The target was an RNase H type-1 domain-containing protein from Eubacteriales.

Target sequence: MQDVNIYIETSFHGPARKDGEYLYLLECIRNGAPATREGRGAMERATENQLALTALAEALGRLNCPCELRIYTTCQHIINAMQNRWARQWQKNEWRNAKGTPVKNADLWEKILQELDPHRYLFTDEHHEYRQWMQSEFRKGKIT

Starting minibinder sequence: SSELTPEQQEEFNRLIRLLNRGEITGDDFVDALAALMSVDQLIRQAKIYLGEKVVVHELRRALRELGVDYDGLNAIKD

Here is the predicted structure of the unmutated complex.
């Protein structure tokens, strides 16, 4: 299997719903050097969770073969849902949480679980070397 | 030759500092590199900066925008 790192960043954190952006980076190490591809998007009136889930779904959709994935995100919803197997429990429970209410973003989660199925994966909120740079990319600037 | 002139090196170092400080975007950096140096010079610089992942990422992106893709990455769609 090809080893691929996926790095996900969003332009804001917390429970707000507002205009936001996401950025993701896919990385393979080839001949001792990083080979990378980036993607980004903007969403109106989005939550942090929607930004991060959208970025994840797009990044996974760019994989051409079964991979061994290490997926970096600070989105605690994703970390908890995957590390504690909540997403798989939601899938088994017809996309309802433990209280019996519909899981938010269920359609996006279903797509993500389908995209993950051919891969082996680990989700982590650990620090990574691209994070500061990716956060700075949400700000616009020009050389004059 | 593929080595930078002293003037090119000074400007390159300035652009790297601006990128690392977040004062320019990656697109601004890539546009500036395309105006500053040749493809052969970019390739040489990408090899020198292998330990600096952000710089390598942007140098290789600059090469791809010039129509040169030396990483041969098949696992990921462009």
């Amino acid at each position: 299997m090809q080893d691929v790192n996926i790095y996900i960043e969003t332009s804001f954190h917390g429970p707000a719903r507002k205009d936001g952006e996401y950025l993701y980076l896919l990385e393979c190490i080839r001949n001792g050097a990083p080979a990378t591809r980036e993607g980004r998007g903007a969403m109106e009136r989005a939550t942090e969770n929607q930004l991060a889930l959208t970025a994840l779904a797009e990044a996974l959709g760019r994989l051409n073969c079964p991979c061994e994935l290490r997926i970096y995100t600070t989105c605690q919803h994703i970390i908890n849902a995957m590390q504690n197997r909540w997403a798989r429990q939601w899938q088994k429970n017809e996309w309802r949480n433990a209280k019996g209410t519909p899981v938010k973003n269920a359609d996006l989660w279903e797509k993500i679980l389908q995209e993950l199925d051919p891969h082996r994966y680990l989700f982590t909120d650990e620090h990574h070397e691209y994070r500061q740079w990716m956060q700075s990319e949400f700000r616009k600037g020009k050389i004059t | 030759s593929s080595e930078l002139t002293p003037e090119q090196q000074e400007e390159f170092n300035r652009l790297i500092r601006l990128l690392n400080r977040g004062e320019i975007t990656g697109d601004d950096f890539v546009d500036a590199l395309a105006a500053l140096m040749s493809v052969d010079q970019l390739i040489r610089q990408a090899k020198i900066y292998l330990g600096e992942k952000v710089v390598v990422h942007e140098l290789r992106r600059a090469l791809r925008e010039l129509g040169v893709d030396y990483d041969g990455l098949n696992a990921i769609k462009d």

All structures and binding effects here are computed estimates that would still need testing at the bench.

## Candidate 1: E58L, L73Q, A75T

E58L replaced a glutamate in the binder's helix 4 that hydrogen-bonded to target W133 but lay near the acidic E38 and E137. L73Q and A75T altered the binder's tail loop, where L73 rested against target C28, A35 and R37, and A75 shared a backbone hydrogen bond with target N64.

The candidate ranked better than the start and became the incumbent. L58 lay against target W133, Q73 kept A35 and R37, and T75 added Q2 and C65. Relief of charge repulsion may have helped, although no swap was tested alone.

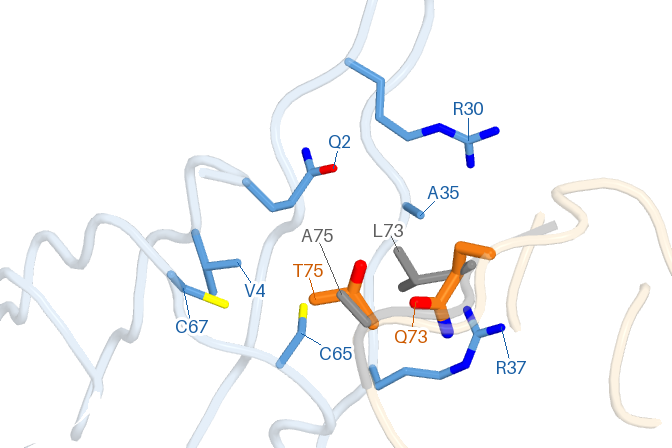
A75T and L73Q, with old side chains gray, new ones orange and target residues, including Q2, A35, R37 and C65, blue. In every panel, a dashed line is a polar contact in that particular model; the text counts only contacts that most of the models share.

## Candidate 2: R60S

R60S shortened a helix 4 arginine that hydrogen-bonded to the target backbone at A33 and P34. It ranked level with the incumbent and was not kept. Serine only grazed target T36, suggesting that the arginine's bonds contributed little.

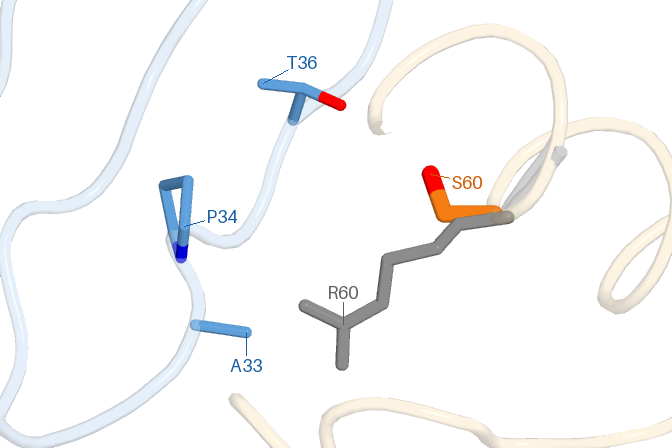
R60S beside target A33, P34 and T36.

## Candidate 3: G22V, K53W, V54F

G22V changed a loop glycine that brushed target I143, while K53W and V54F put aromatic rings on helix 4. K53 had formed salt bridges with target E27 and E129 and leaned on Y130; V54 had sat against target Y130 and W133.

This set scored far below the incumbent, and no reliable bound structure was predicted. Lost charge pairing or crowding by the rings could have been responsible.

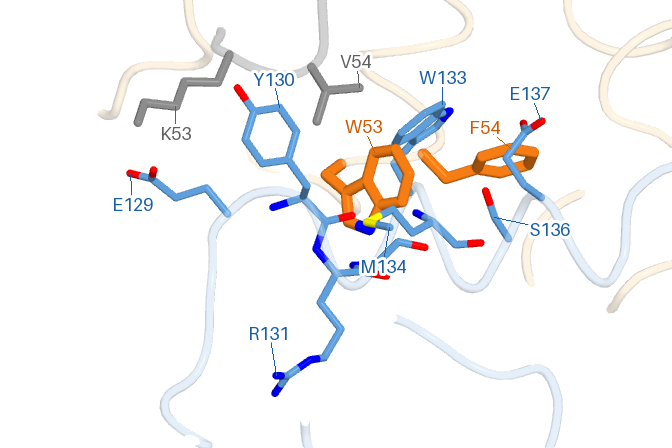
K53W and V54F, overlaid on the earlier pose, near target E129, Y130 and W133.

## Candidate 4: H57Q, L58Y, D71W

H57Q replaced a helix 4 histidine nestled among target L25, T36, E38 and W133, with hydrogen bonds to T36 and E38. L58Y enlarged its neighbour on target W133. D71W removed a tail aspartate that paired with target R37 and also contacted R30 and A35.

The candidate ranked far worse and could not be placed with confidence. The larger rings may not have fitted, and the lost salt bridge may have added to the cost.

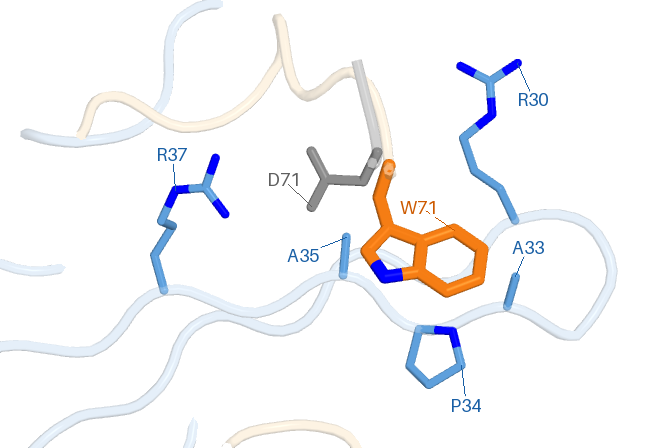
D71W near target R30, A35 and R37.

## Candidate 5: E23K, Y49F, V54L

E23K, in a loop, and Y49F, in helix 3, changed residues that only skimmed target I143 and Q132, respectively. V54L lengthened the valine lying against target Y130 and W133.

Together they scored below the incumbent. L54 kept both aromatic partners, while K23 and F49 made no lasting target contact, so the contacts left the drop unexplained.

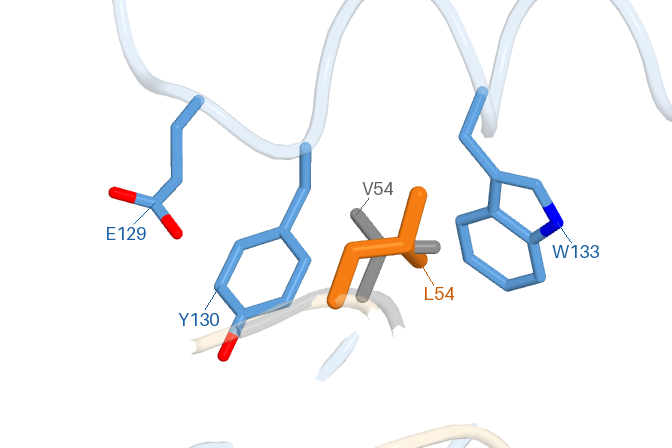
V54L with target E129, Y130 and W133.

## Candidate 6: N74S

N74S altered a tail residue whose backbone hydrogen-bonded to target N64. The ranking hardly moved, and the incumbent stayed. Serine made the same bond, which presumably depended little on the side chain.

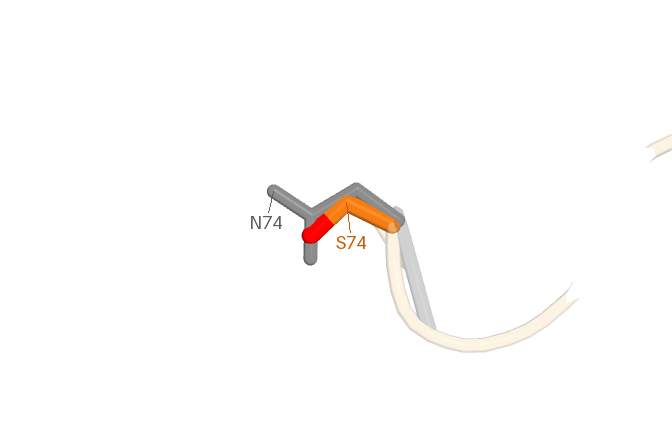
N74S, with no target residue near enough to draw.

## Candidate 7: V54F, H57R, I76M

V54F and H57R enlarged helix 4 residues that both met target W133, with V54 also against Y130 and H57 against L25, T36 and E38. I76M replaced a tail isoleucine resting on target L26 and R37.

The result ranked far worse than the incumbent, with no dependable pose. Overfilling the surface around target W133 was one plausible cause, though the tail swap could not be excluded.

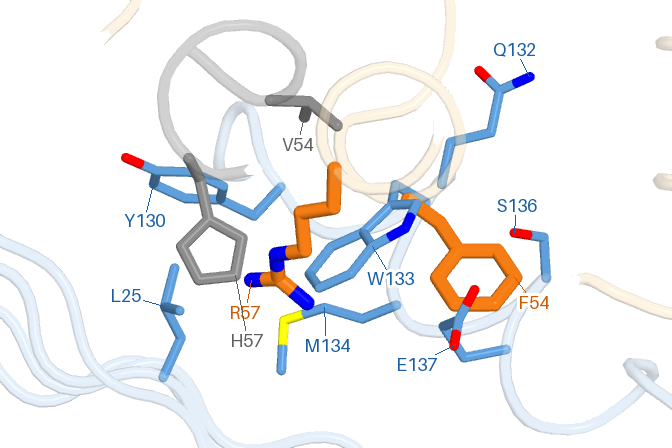
H57R and V54F, overlaid on the earlier pose, near target L25, Y130 and W133.

## Candidate 8: H57R, R64L, K77T

H57R again replaced the histidine bonded to target T36 and E38. R64L removed a helix 4 arginine that bonded to the target's T36 backbone and lay against the like-charged R37. K77T shortened a tail lysine contacting target G61, R62 and N64.

This candidate fell far below the incumbent, and its binding mode was uncertain. Both candidates carrying H57R fared badly, hinting that arginine suited that site poorly, but neither isolated it.

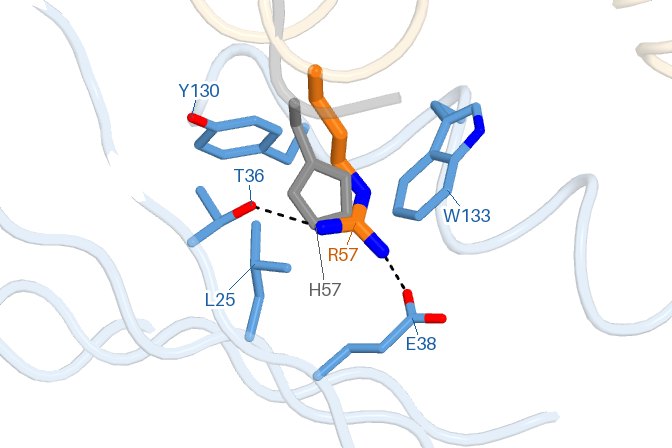
H57R among target L25, T36, E38 and W133.

## Candidate 9: K53H, V56M, R64E

All three swaps lay in helix 4. K53H replaced the lysine paired with target E27 and E129, V56M a valine just reaching target A33, and R64E the arginine beside target T36 and R37.

The combination ranked far worse and gave no trustworthy complex. Glutamate might have complemented target R37, but histidine, short and mostly neutral, probably could not maintain the lysine's salt bridges.

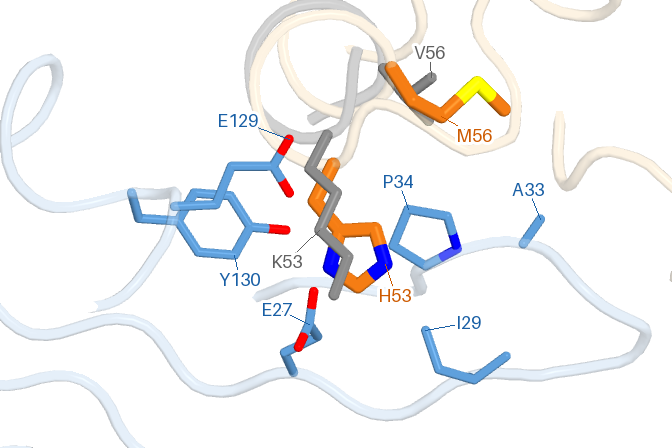
K53H and V56M near target E27, A33, P34 and E129.

## Candidate 10: Y49N

Y49N removed the helix 3 ring that lightly touched target Q132. It scored about even with the incumbent and was set aside. N49 had no stable target contact, and binder R60 lost its bond to target P34, so neither ring nor bond appeared essential.

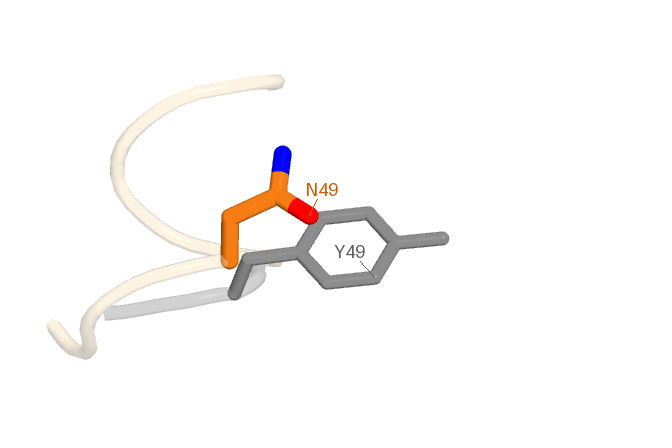
Y49N, with no target residue within drawing range.

## Candidate 11: T75V

T75V exchanged a hydroxyl for a methyl on the tail residue touching target Q2 and C65. The ranking was essentially unchanged, and threonine stayed. Valine preserved those contacts and the backbone bond to target N64, suggesting that the hydroxyl was dispensable.

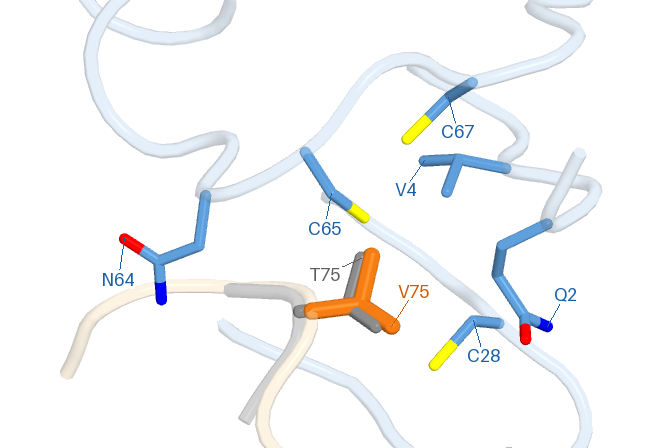
T75V beside target Q2, N64 and C65.

## Candidate 12: A32G, Q73L, T75F

A32G changed a helix 2 residue with no regular target contact. In the tail, Q73L restored leucine against target A35 and R37, and T75F enlarged the threonine beside target Q2 and C65.

The candidate ranked alongside the incumbent without replacing it. L73 added target C28 and T36, and F75 spread across V4, C28, L63 and C67. However, binder D78 lost its salt bridge to target R37. That loss, or a helix loosened by glycine, may have offset the extra hydrophobic packing.

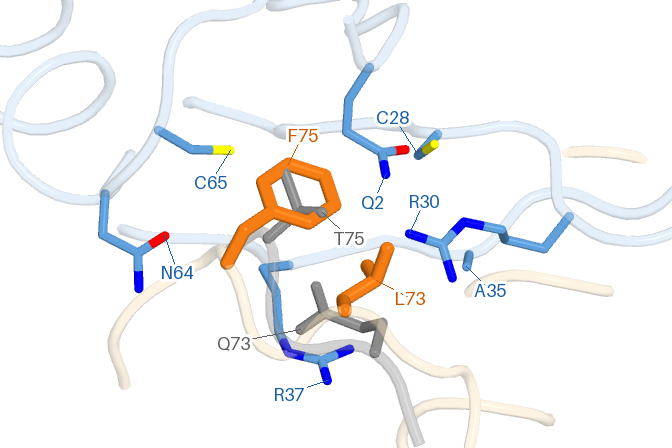
T75F and Q73L near target Q2, C28, A35, R37 and C65.

## Candidate 13: A34K

A34K put lysine in place of a binder helix 2 alanine that made no sustained contact with the target. It scored far above the incumbent and took its place.

K34 made no such contact either. Elsewhere in the helix, binder G26 gained a backbone hydrogen bond to target E137, and binder D27 a salt bridge to target R40, although binder R61 also came near that positive charge. The benefit therefore seemed indirect, perhaps through the way helix 2 was seated.

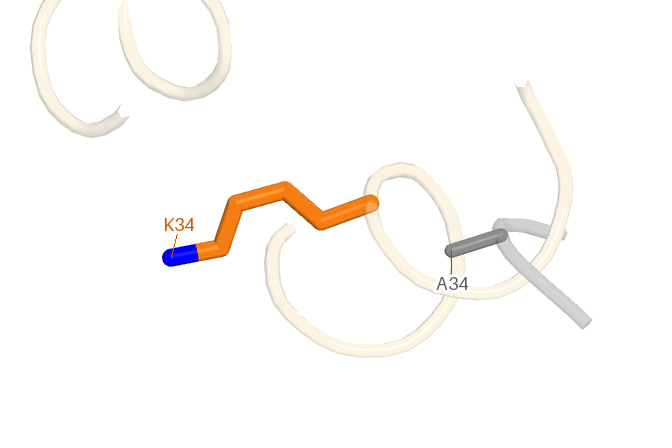
A34K, with the old binder overlaid on the new pose and no target residue near enough to draw.

## Candidate 14: G26K, K53M, D78S

G26K added a long side chain where the helix 2 backbone bonded to target E137. K53M in helix 4 and D78S in the tail removed charges paired with target E27 and R37, respectively.

This set ranked far worse, and no convincing pose emerged. Every candidate replacing K53 dropped sharply, consistent with a need for its charge, though crowding at binder position 26 or the lost tail bridge could also have mattered.

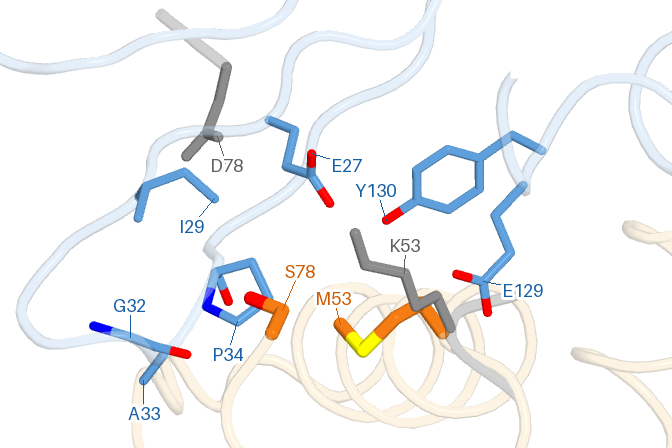
K53M and D78S, overlaid on the earlier pose, with target E27, E129 and Y130.

## Candidate 15: E52D, D71N, Q73G

E52D shortened a loop residue with no persistent target partner. In the tail, D71N neutralized the aspartate paired with target R37, and Q73G removed a side chain lying on target A35 and R37.

The candidate scored below the incumbent. D52 stayed unengaged, N71 kept target A35 but lost the salt bridge, and G73 scarcely reached target R30. A looser hold around R37 was the likely cost.

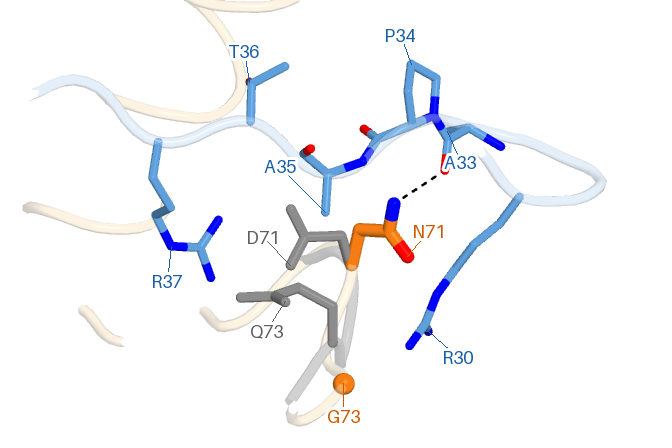
D71N and Q73G near target R30, A35 and R37.

## Candidate 16: L50R, E52Q, R60S

L50R and E52Q changed loop residues that did not consistently touch the target. R60S removed the helix 4 arginine bonded to the backbone of target P34.

These swaps ranked better and were carried forward. R50 reached target A33, while Q52 and S60 had no steady partners. Binder V56, Q73 and I76 gained packing against target P34, C28 and E27, respectively, although the bridge from binder D27 to target R40 disappeared. R60S alone had been neutral in an earlier background, so the loop swaps were the likelier contributors.

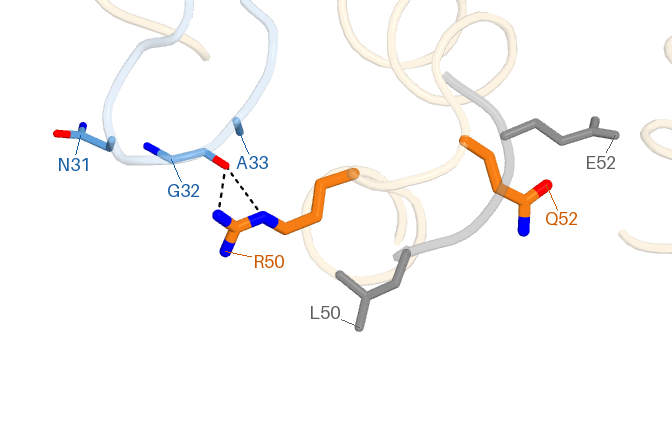
L50R and E52Q near target N31, G32 and A33, with the old binder overlaid on the new pose.

## Candidate 17: H57M

H57M replaced the helix 4 histidine that touched target L25 and W133 and hydrogen-bonded to T36 and E38. It scored on a par with the incumbent and was not adopted. Methionine lost those bonds but fitted against target L25, T36, Y130 and W133, so hydrophobic packing apparently could substitute for them.

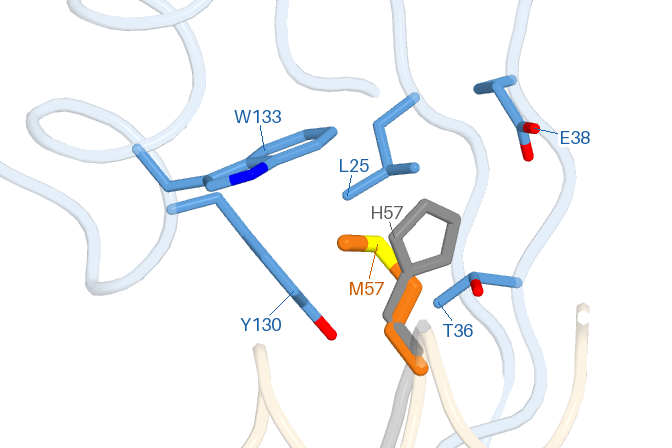
H57M among target L25, T36, E38, Y130 and W133.

## Candidate 18: V54Y

V54Y placed a ring where the helix 4 valine met target Y130 and W133. The ranking held about steady, leaving the incumbent in place. Tyrosine kept both partners and binder L19 gained contact with W133, while packing against target E27, A33 and P34 was reduced. This tolerance suggested that bulk at position 54 did not alone explain the poor V54F combinations.

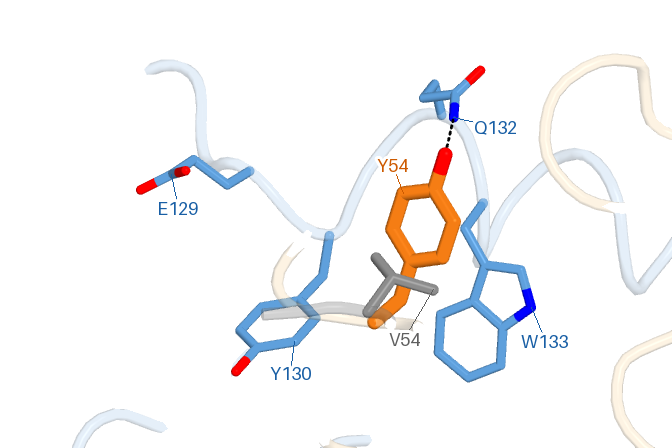
V54Y beside target Y130, Q132 and W133.

## The final design and what the target favored

Candidate 16 was the best overall, carrying A34K, L50R, E52Q, E58L, R60S, L73Q and A75T. It ranked far better than the start and had a confidently predicted interface.

Final sequence: SSELTPEQQEEFNRLIRLLNRGEITGDDFVDALKALMSVDQLIRQAKIYRGQKVVVHLLSRALRELGVDYDGQNTIKD

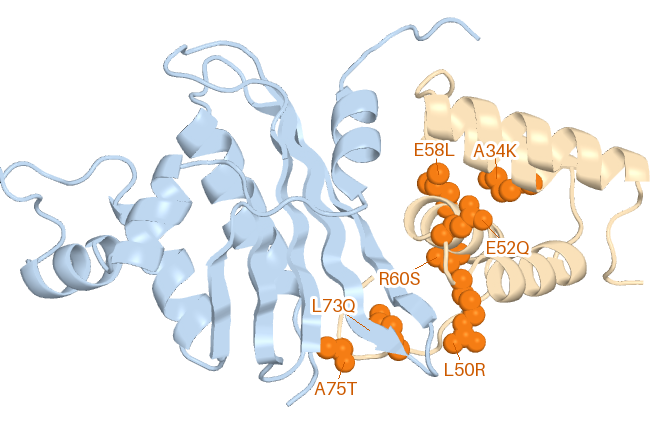
The final complex, with the target pale blue, the binder pale orange and side chains differing from the start as orange spheres.

The predictions favored an interface carried by helix 4 and the tail. On the helix, that meant lysine at 53 facing target E27, and valine or tyrosine at 54, histidine or methionine at 57 and leucine at 58 around target W133. In the tail, it meant aspartates at 71 and 78 for target R37, glutamine or leucine at 73, isoleucine at 76, and backbone bonds from 74, 75 and 77 to target N64 and R62. Side chains at 49, 60, 74 and 75 had room to vary. Lysine at binder position 34 gave the only gain traced to a single swap, and R50 with Q52 was favored as part of a set.

The predictions argued against replacing binder K53, placing arginine at 57, stripping the tail's contacts with target R37, and possibly leaving an acid at 58 near target E38 and E137. Each of these cautions was inferred from swaps made in combination.